The target is the N-acetyltransferase GCN5 from Bifidobacterium.

Target sequence: MNCMTIRIVPIEPKWFEQKAQVQSRTWRELNQGRIPQGIVDAITPEFALALTRKATQNRDQVTLVAVDADQVIGFAELLRTPRPPTDRPGAAELASLYVLESQHHRGAGRMLVEAGQRAIGNNRLALWVMRFNTNAQEFYRHIGFHETGRTQTEDLGPELEMINYGD

Starting nanobody (VHH), numbered sequentially along the chain: QVQLVESGGGMVQPGGSLRLSCAASGFTFSDSIMSWVRRAPGKGPEWVSVISDDGSRTSYADSVEGRFTISRDNAKNTLYLQMNSLKPEDTALYYCARAEVQFMKVRFYWGQGTQVTVSS

Predicted starting complex, target first:
């Protein structure tokens, strides 16, 4: 069936609304019960759409979507220059990577990361992942990331740094 | 640098009203989700109200629903809380809070708070 073919493409206006829907849905799934309900509910598709439009004006950011049969099933956001405290000269940052749960195990996450590396022209990536999110940590290890031993604790709890290159 | 400065607190009798203000600077106010949080003596923080970036969506804790109204003036970078029918249990330090959303994460910024005391 043609719906088995996943394409990774740069974000563009025709995908904005669907990407915003995916972003709003995954926001709720990740944060329900962890932050005040009013804040969970305020990240509507309309709010996420505004974030998506603003992000396309940032030359330091690349946004990619995974598309299956004209439906967005996932997205990745990368920064050419890592944000503090990710002080990794020569690396880019993988700032978000999300695939709809119903679409897991189809290789979309790996495809998004690889396409992101090509789009920014840099194979060296750093990221921060929540300590509680062991599934994401295992996925990152599977595609070549390892923990650096650096940690931080922010508003939502402890995070681990991972990179996909030496050190 | 993010700054949030609350004002308008004070002492009031039960049944009275107060209007809190929060002057915001150091960020794009019109792009931010804003909230009021209170901390009563001997209690942890309670999220009182949340307002979306354009003001089109609001939410309230059950304890204040129908009595408190959150609003914002994006032209003046100011957040408000109208507090009516005040009760002794509304006594608390009230904080203006910014919820900054980036890449599926949220970071909270807090003001210094303004004291509201409701007693006869």
């Amino acid at each position: 069936m043609n719906c088995m073919t996943i394409r990774i493409v740069p974000i563009e206006p025709k995908w904005f609304e669907q990407k915003a829907q995916v972003q709003s849905r995954t926001w709720r799934e990740l944060n329900q019960g962890r932050i005040p309900q009013g804040i969970v509910d305020a990240i509507t598709p309309e709010f996420a759409l505004a974030l998506t439009r603003k992000a396309t004006q940032n030359r330091d950011q690349v946004t990619l979507v995974a598309v299956d049969a004209d439906q967005v099933i996932g997205f990745a956001e990368l920064l050419r220059t890592p944000r503090p405290p990710t002080d990794r000269p020569g690396a880019a940052e993988l700032a978000s990577l999300y695939v709809l749960e119903s679409q897991h195990h189809r290789g979309a996450g790996r495809m998004l990361v690889e396409a992101g590396q090509r789009a920014i022209g840099n194979n060296r990536l750093a990221l921060w992942v929540m300590r509680f999110n062991t599934n994401a940590q295992e996925f990152y290890r599977h595609i070549g990331f390892h923990e650096t031993g650096r940690t931080q604790t922010e508003d939502l709890g402890p995070e681990l740094e991972m990179i996909n290159y030496g050190d | 640098q993010v700054q949030l400065v609350e004002s308008g607190g004070g002492m009031v009798q039960p049944g009275g009203s107060l209007r809190l203000s929060c002057a915001a600077s150091g960020f794009t106010f019109s792009d931010s989700i804003m909230s009021w949080v209170r901390r009563a003596p001997g209690k942890g923080p309670e999220w009182v109200s949340v307002i979306s970036d354009d003001g089109s969506r609001t939410s309230y804790a059950d304890s204040v629903e129908g009595r408190f109204t959150i609003s914002r003036d994006n032209a003046k970078n100011t957040l408000y809380l109208q507090m009516n029918s005040l009760k002794p249990e509304d006594t608390a330090l009230y904080y203006c809070a910014r919820a900054e959303v980036q890449f599926m994460k949220v970071r909270f910024y807090w003001g210094q708070g303004t004291q509201v005391t409701v007693s006869s």

Every structure and binding effect here is computed, and none has been measured.

The first step, S59Q+K105L, appears in the model to leave the binder far worse at binding. Binder S59 only grazes target G38, but K105 makes a salt bridge to target E159, which leucine cannot do. The variant has no reliable pose, so blaming the lost charge is only a guess. The starting design remains the parent, the best so far, on which the next step builds.

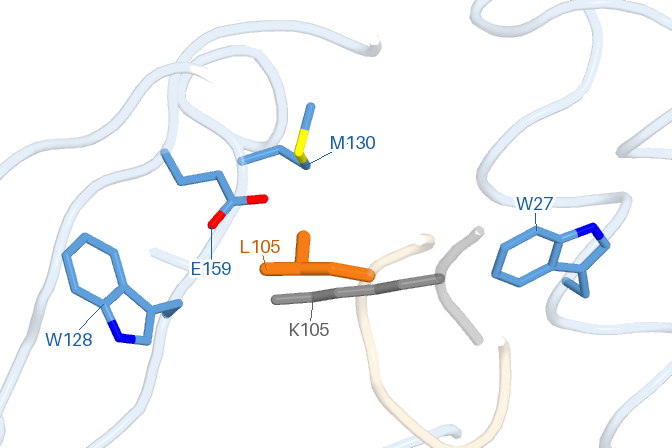
K105L near target W27, W128, M130 and E159, with the old side chain gray, the new one orange and target residues blue. Dashes in these pictures mark polar contacts in a single prediction; only those that persist from model to model count as bonds in the text.

For D53F+F108I, computed binding is tighter. Binder D53 lies against target F47, whereas F53 also covers E46 and A50. A ring plausibly suits this helical patch better than a carboxylate so near E46. Binder I108 gives up the phenylalanine's contact with target I39 but keeps the backbone hydrogen bond to D155. Neither swap is tested alone, and both go into the new parent.

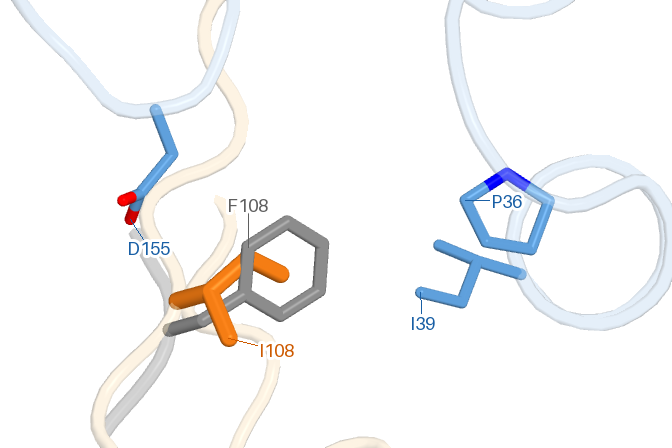
F108I beside target P36, I39 and D155.

With V50A+F103L, the predicted hold loosens sharply. Binder F103 nestles among target Q61, E77, L79, R83 and A95, while leucine reaches only A95. Binder A50 keeps target G38 but loses I39, and binder W47 also slips off I39. Both smaller side chains probably leave space unfilled, and the parent stays.

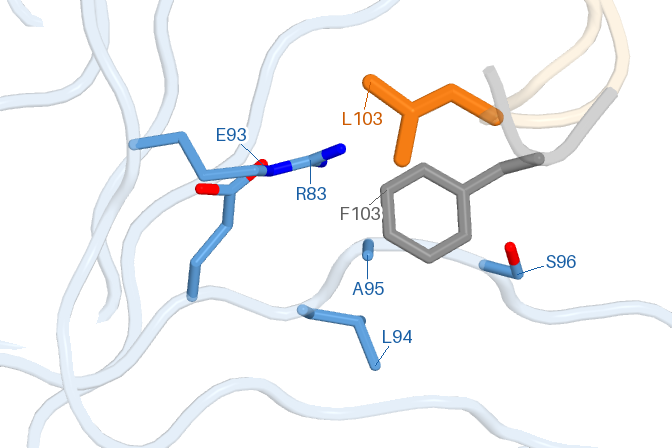
F103L near target R83, A95 and S96, with the old binder laid onto the new pose.

Introducing D54N+A99L improves predicted binding. Binder D54 has no lasting contact, while N54 hydrogen-bonds to target E46. Replacing a like charge with an amide donor is a sensible explanation. However, binder L99 also offers more hydrophobic surface to target I39, which alanine already touches, so the credit may be shared. This pair is carried forward.

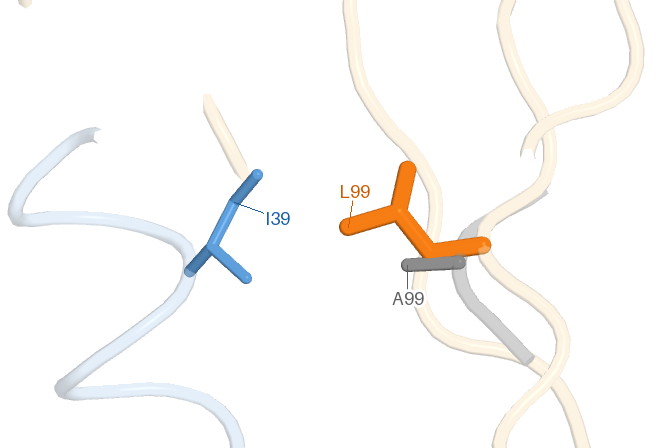
A99L beside target I39.

The F53H+I108V swaps reduce expected affinity. Binder H53 still meets target F47 but loses the phenylalanine's contact with E46, and the neighbouring N54 loses its hydrogen bond to E46 too. Binder V108 holds target D155 just as isoleucine does, so the visible damage centres on position 53. Neither swap is kept.

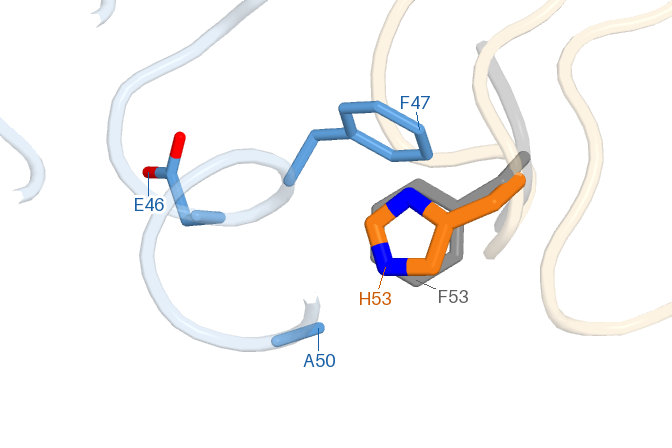
F53H against target E46, F47 and A50.

For K105Q+I108N, the modelled consequence is a large loss of binding. Binder K105 sits uncomfortably near target R83 but pairs with E159. Glutamine trades that salt bridge for a hydrogen bond to R83, while binder Q102 loses its own bond to R83 and binder R107 brings a positive charge close to it. Binder N108 still hydrogen-bonds to target D155. The salt bridge may be worth more than the repulsion costs, and the parent keeps its lysine.

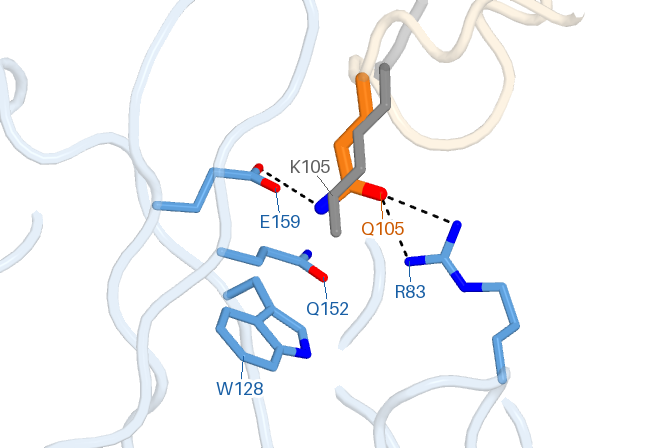
K105Q among target R83, W128, Q152 and E159.

In the model, V50R+I108R appears to make a much poorer binder. Binder R50 adds a hydrogen bond to the backbone of target G38, and R108 gains I39 and a salt bridge to D155 in place of the backbone bond. Meanwhile, binder W47 comes off target P36 and I39, and binder M104 comes off target T26. The long arginines seem to make their contacts at the expense of existing packing, and both are dropped.

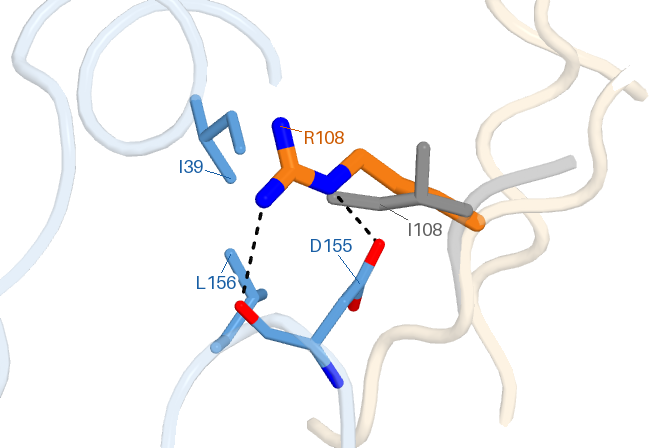
I108R beside target I39, D155 and L156.

Binding is computed to be weaker for V50N+F103N. Binder N50 exchanges packing against target G38 for a hydrogen bond to its backbone. Binder N103 hydrogen-bonds to target Q61, E77 and R83 and still touches A95, but loses L79. Polar groups must shed water to form such bonds, which may be why they fail to repay the lost packing. The parent stands.

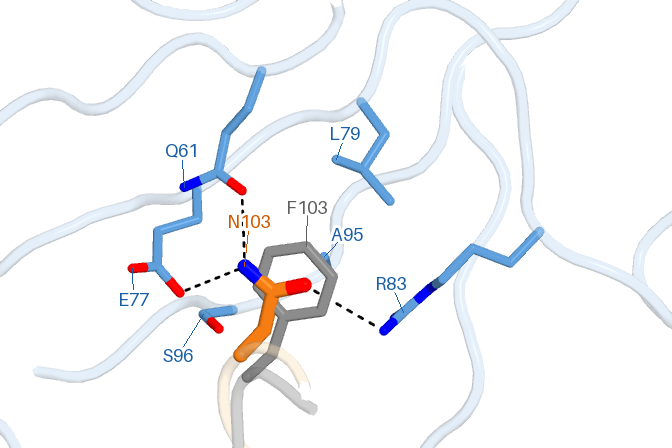
F103N among target Q61, E77, L79, R83 and A95.

With D31I+S56T, the predicted hold is essentially unchanged. Binder D31 has a salt bridge to target K54, and I31 rests against the same lysine instead, suggesting that this charge pair is replaceable. Binder S56 only brushes target E46, so little is lost when T56 finds no regular partner. The swaps are not adopted.

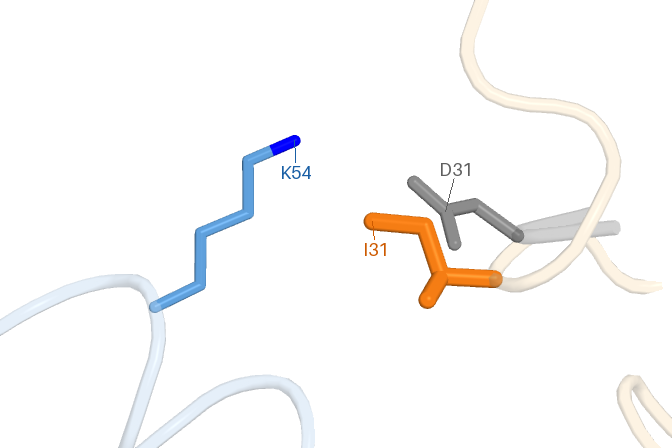
D31I beside target K54.

Putting Q102W+F103T into the parent has little effect on predicted binding. Binder T103 loses the ring's contacts with target Q61 and L79, but keeps E77 and A95, hydrogen-bonds to R83 and adds a backbone bond with S96. Where binder Q102 only bonds to target R83, W102 also picks up Q61 and L79. The tryptophan appears to take over part of the phenylalanine's job. The parent is retained.

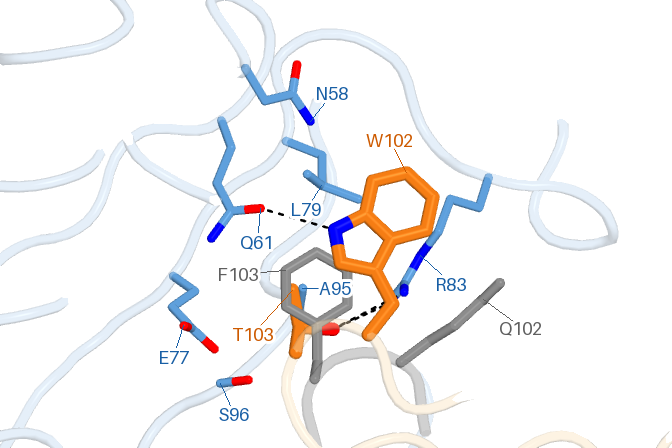
Q102W+F103T among target Q61, E77, L79, R83, A95 and S96.

The S59Q+V106R pair greatly reduces expected affinity. Binder V106 sits against target W27 and L156, a hydrophobic spot likely to resist a long, charged side chain. No dependable pose emerges to check this. S59Q, next to target G38, is also shared with the first step, so it could be the culprit. Both swaps are discarded.

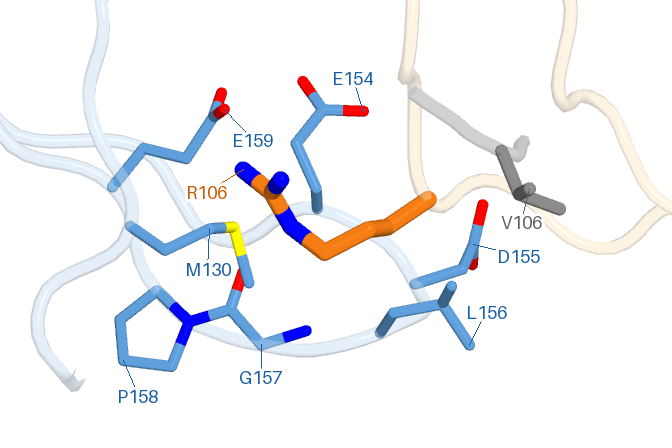
V106R near target E154, D155, L156 and E159, with the variant laid onto the parent's pose.

F53D+I108F comes out as a loss in modelled binding. These swaps restore the starting residues. Binder F108 adds contacts with target I39 and L156, but D53 keeps only F47, and binder N54 again loses its bond to target E46. As with histidine, this suggests that F53 helps its neighbour engage E46. The parent keeps F53 and I108.

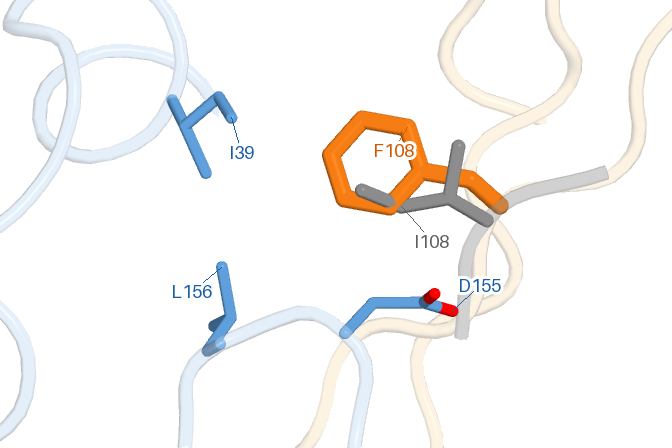
I108F beside target I39, D155 and L156.

In the model, I33Y+I108Y appears to leave binding far worse. In the parent, binder I33 fits against target A42 and F47, and I108 against D155. Tyrosine might crowd either site, but the variant cannot be placed reliably, so the contacts offer no explanation. The parent stays.

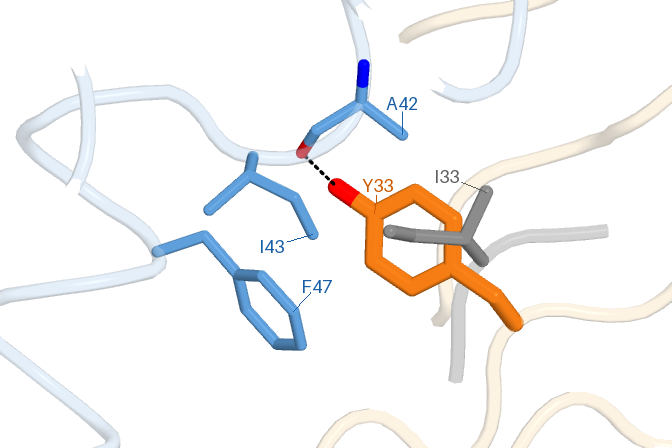
I33Y near target A42, I43 and F47.

The computation for F103H+I108Y gives much weaker binding. Binder H103 gains a hydrogen bond to target E77 but loses Q61 and L79, and binder Q102 lets go of target R83. Binder Y108 preserves the contacts with target D155. Poorer filling around position 103 is a likely contributor, although a cost from tyrosine cannot be excluded. Neither is kept.

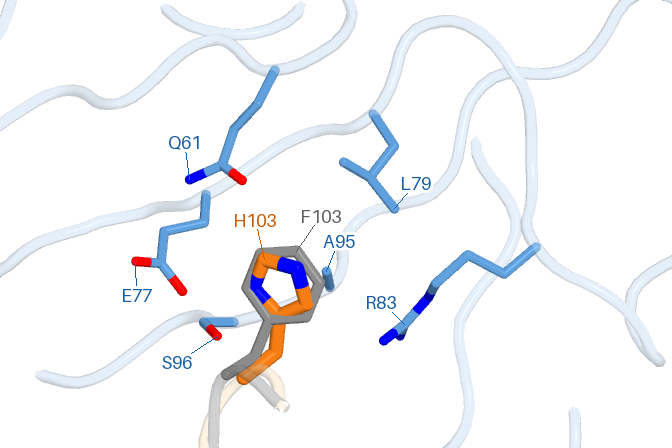
F103H among target Q61, E77, L79, R83 and A95.

With N54D+K105R, the predicted hold loosens. Binder R105 keeps the salt bridge to target E159 and adds another to E154, while remaining near the positive R83. Binder D54 loses the hydrogen bond to target E46. Returning an acid to that spot probably outweighs any benefit from arginine, and the parent is unchanged.

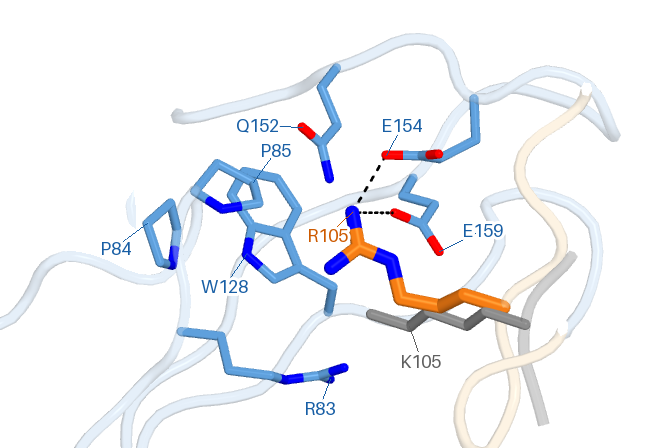
K105R near target R83, E154 and E159.

Introducing R57Y+V106L improves predicted binding. Binder R57 leans on target T44, whereas Y57 lies against D41 and A42, perhaps giving that helix a flatter, broader partner. Binder L106 keeps target L156 but loses the valine's contact with W27, and binder Q102 loses its bond to target R83. The contacts do not clearly account for the gain. This becomes the parent.

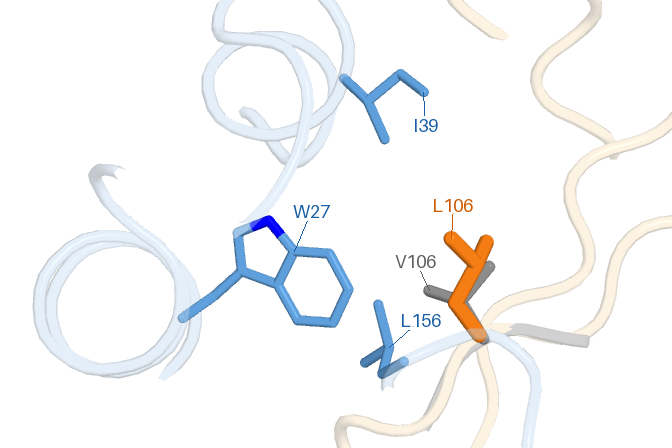
V106L near target W27, I39 and L156.

The Y57L+L99I swaps are roughly neutral for expected affinity. Binder L57 only skims target D41 and T44, and binder S56 loses a hydrogen bond that it makes to target E46 in the parent. Binder I99 keeps target I39, and L106 now reaches W27. These changes may cancel, or the ring at 57 may matter little. The parent stands.

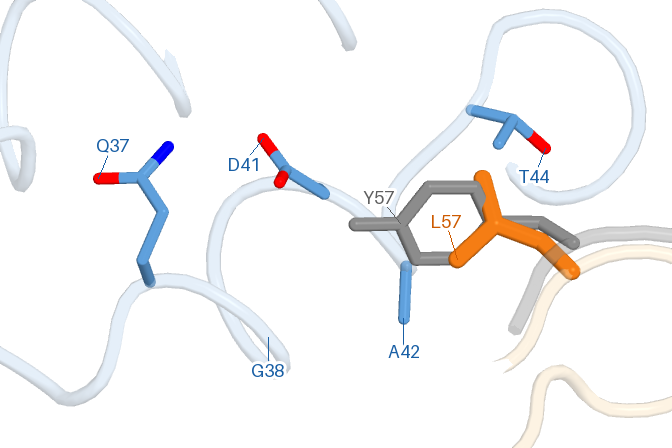
Y57L near target D41, A42 and T44.

For M104F+I108R, the modelled result is a large loss of binding. Binder F104 keeps methionine's contacts with target Q23, T26, W27 and Y98 and adds F75. Binder R108 keeps its hold on target D155 and adds a salt bridge. The contacts do not explain the loss, though a rigid ring might fit less comfortably than flexible methionine. Both swaps are dropped.

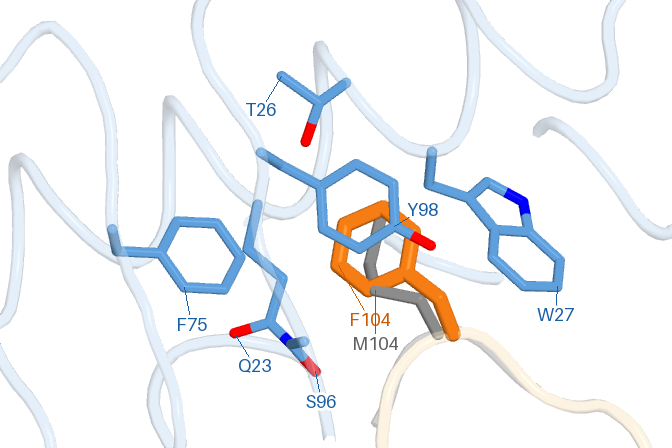
M104F among target Q23, T26, W27, F75 and Y98.

The best design overall carries D53F+D54N+R57Y+A99L+V106L+F108I. It has a confidently modelled interface and is predicted to bind far better than the start.

Final sequence: QVQLVESGGGMVQPGGSLRLSCAASGFTFSDSIMSWVRRAPGKGPEWVSVISFNGSYTSYADSVEGRFTISRDNAKNTLYLQMNSLKPEDTALYYCARLEVQFMKLRIYWGQGTQVTVSS

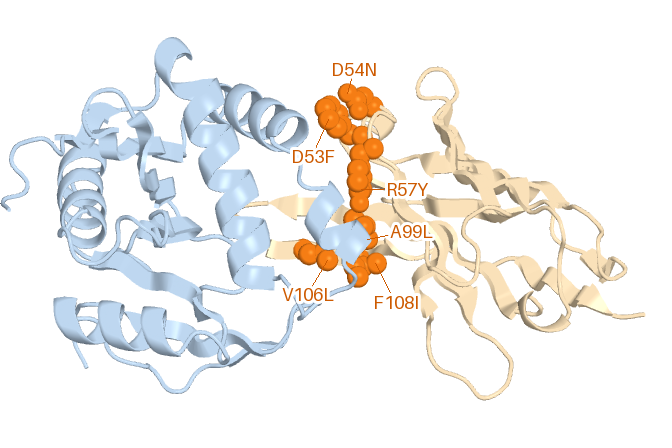
The whole final complex, with the target pale blue, the binder pale orange and the side chains that differ from the start as orange spheres.

Because the swaps come in pairs, preferences at single positions are inferences. Against the target helix bearing E46 and F47, the predictions favor phenylalanine at binder position 53 and a neutral hydrogen-bond donor at 54. Around target P36 to I39, they favor hydrophobic packing from binder W47, V50 and leucine or isoleucine at 99. Tyrosine or leucine serves at 57, and the charge at 31 looks optional.

In CDR3, the predictions favor filling the target site around Q61, L79 and A95 with an aromatic residue, either binder F103 or W102 paired with T103. They also favor methionine at 104 against target W27 and Y98, a positive charge at 105 facing target E159, an aliphatic residue at 106 on target L156, and isoleucine at 108 with its backbone bond to target D155. They argue against acids at binder positions 53 and 54, shrinking 103 without compensation, and arginine at 50, 106 or 108. Designs that add hydrogen bonds or salt bridges while giving up hydrophobic packing repeatedly show weaker predicted binding.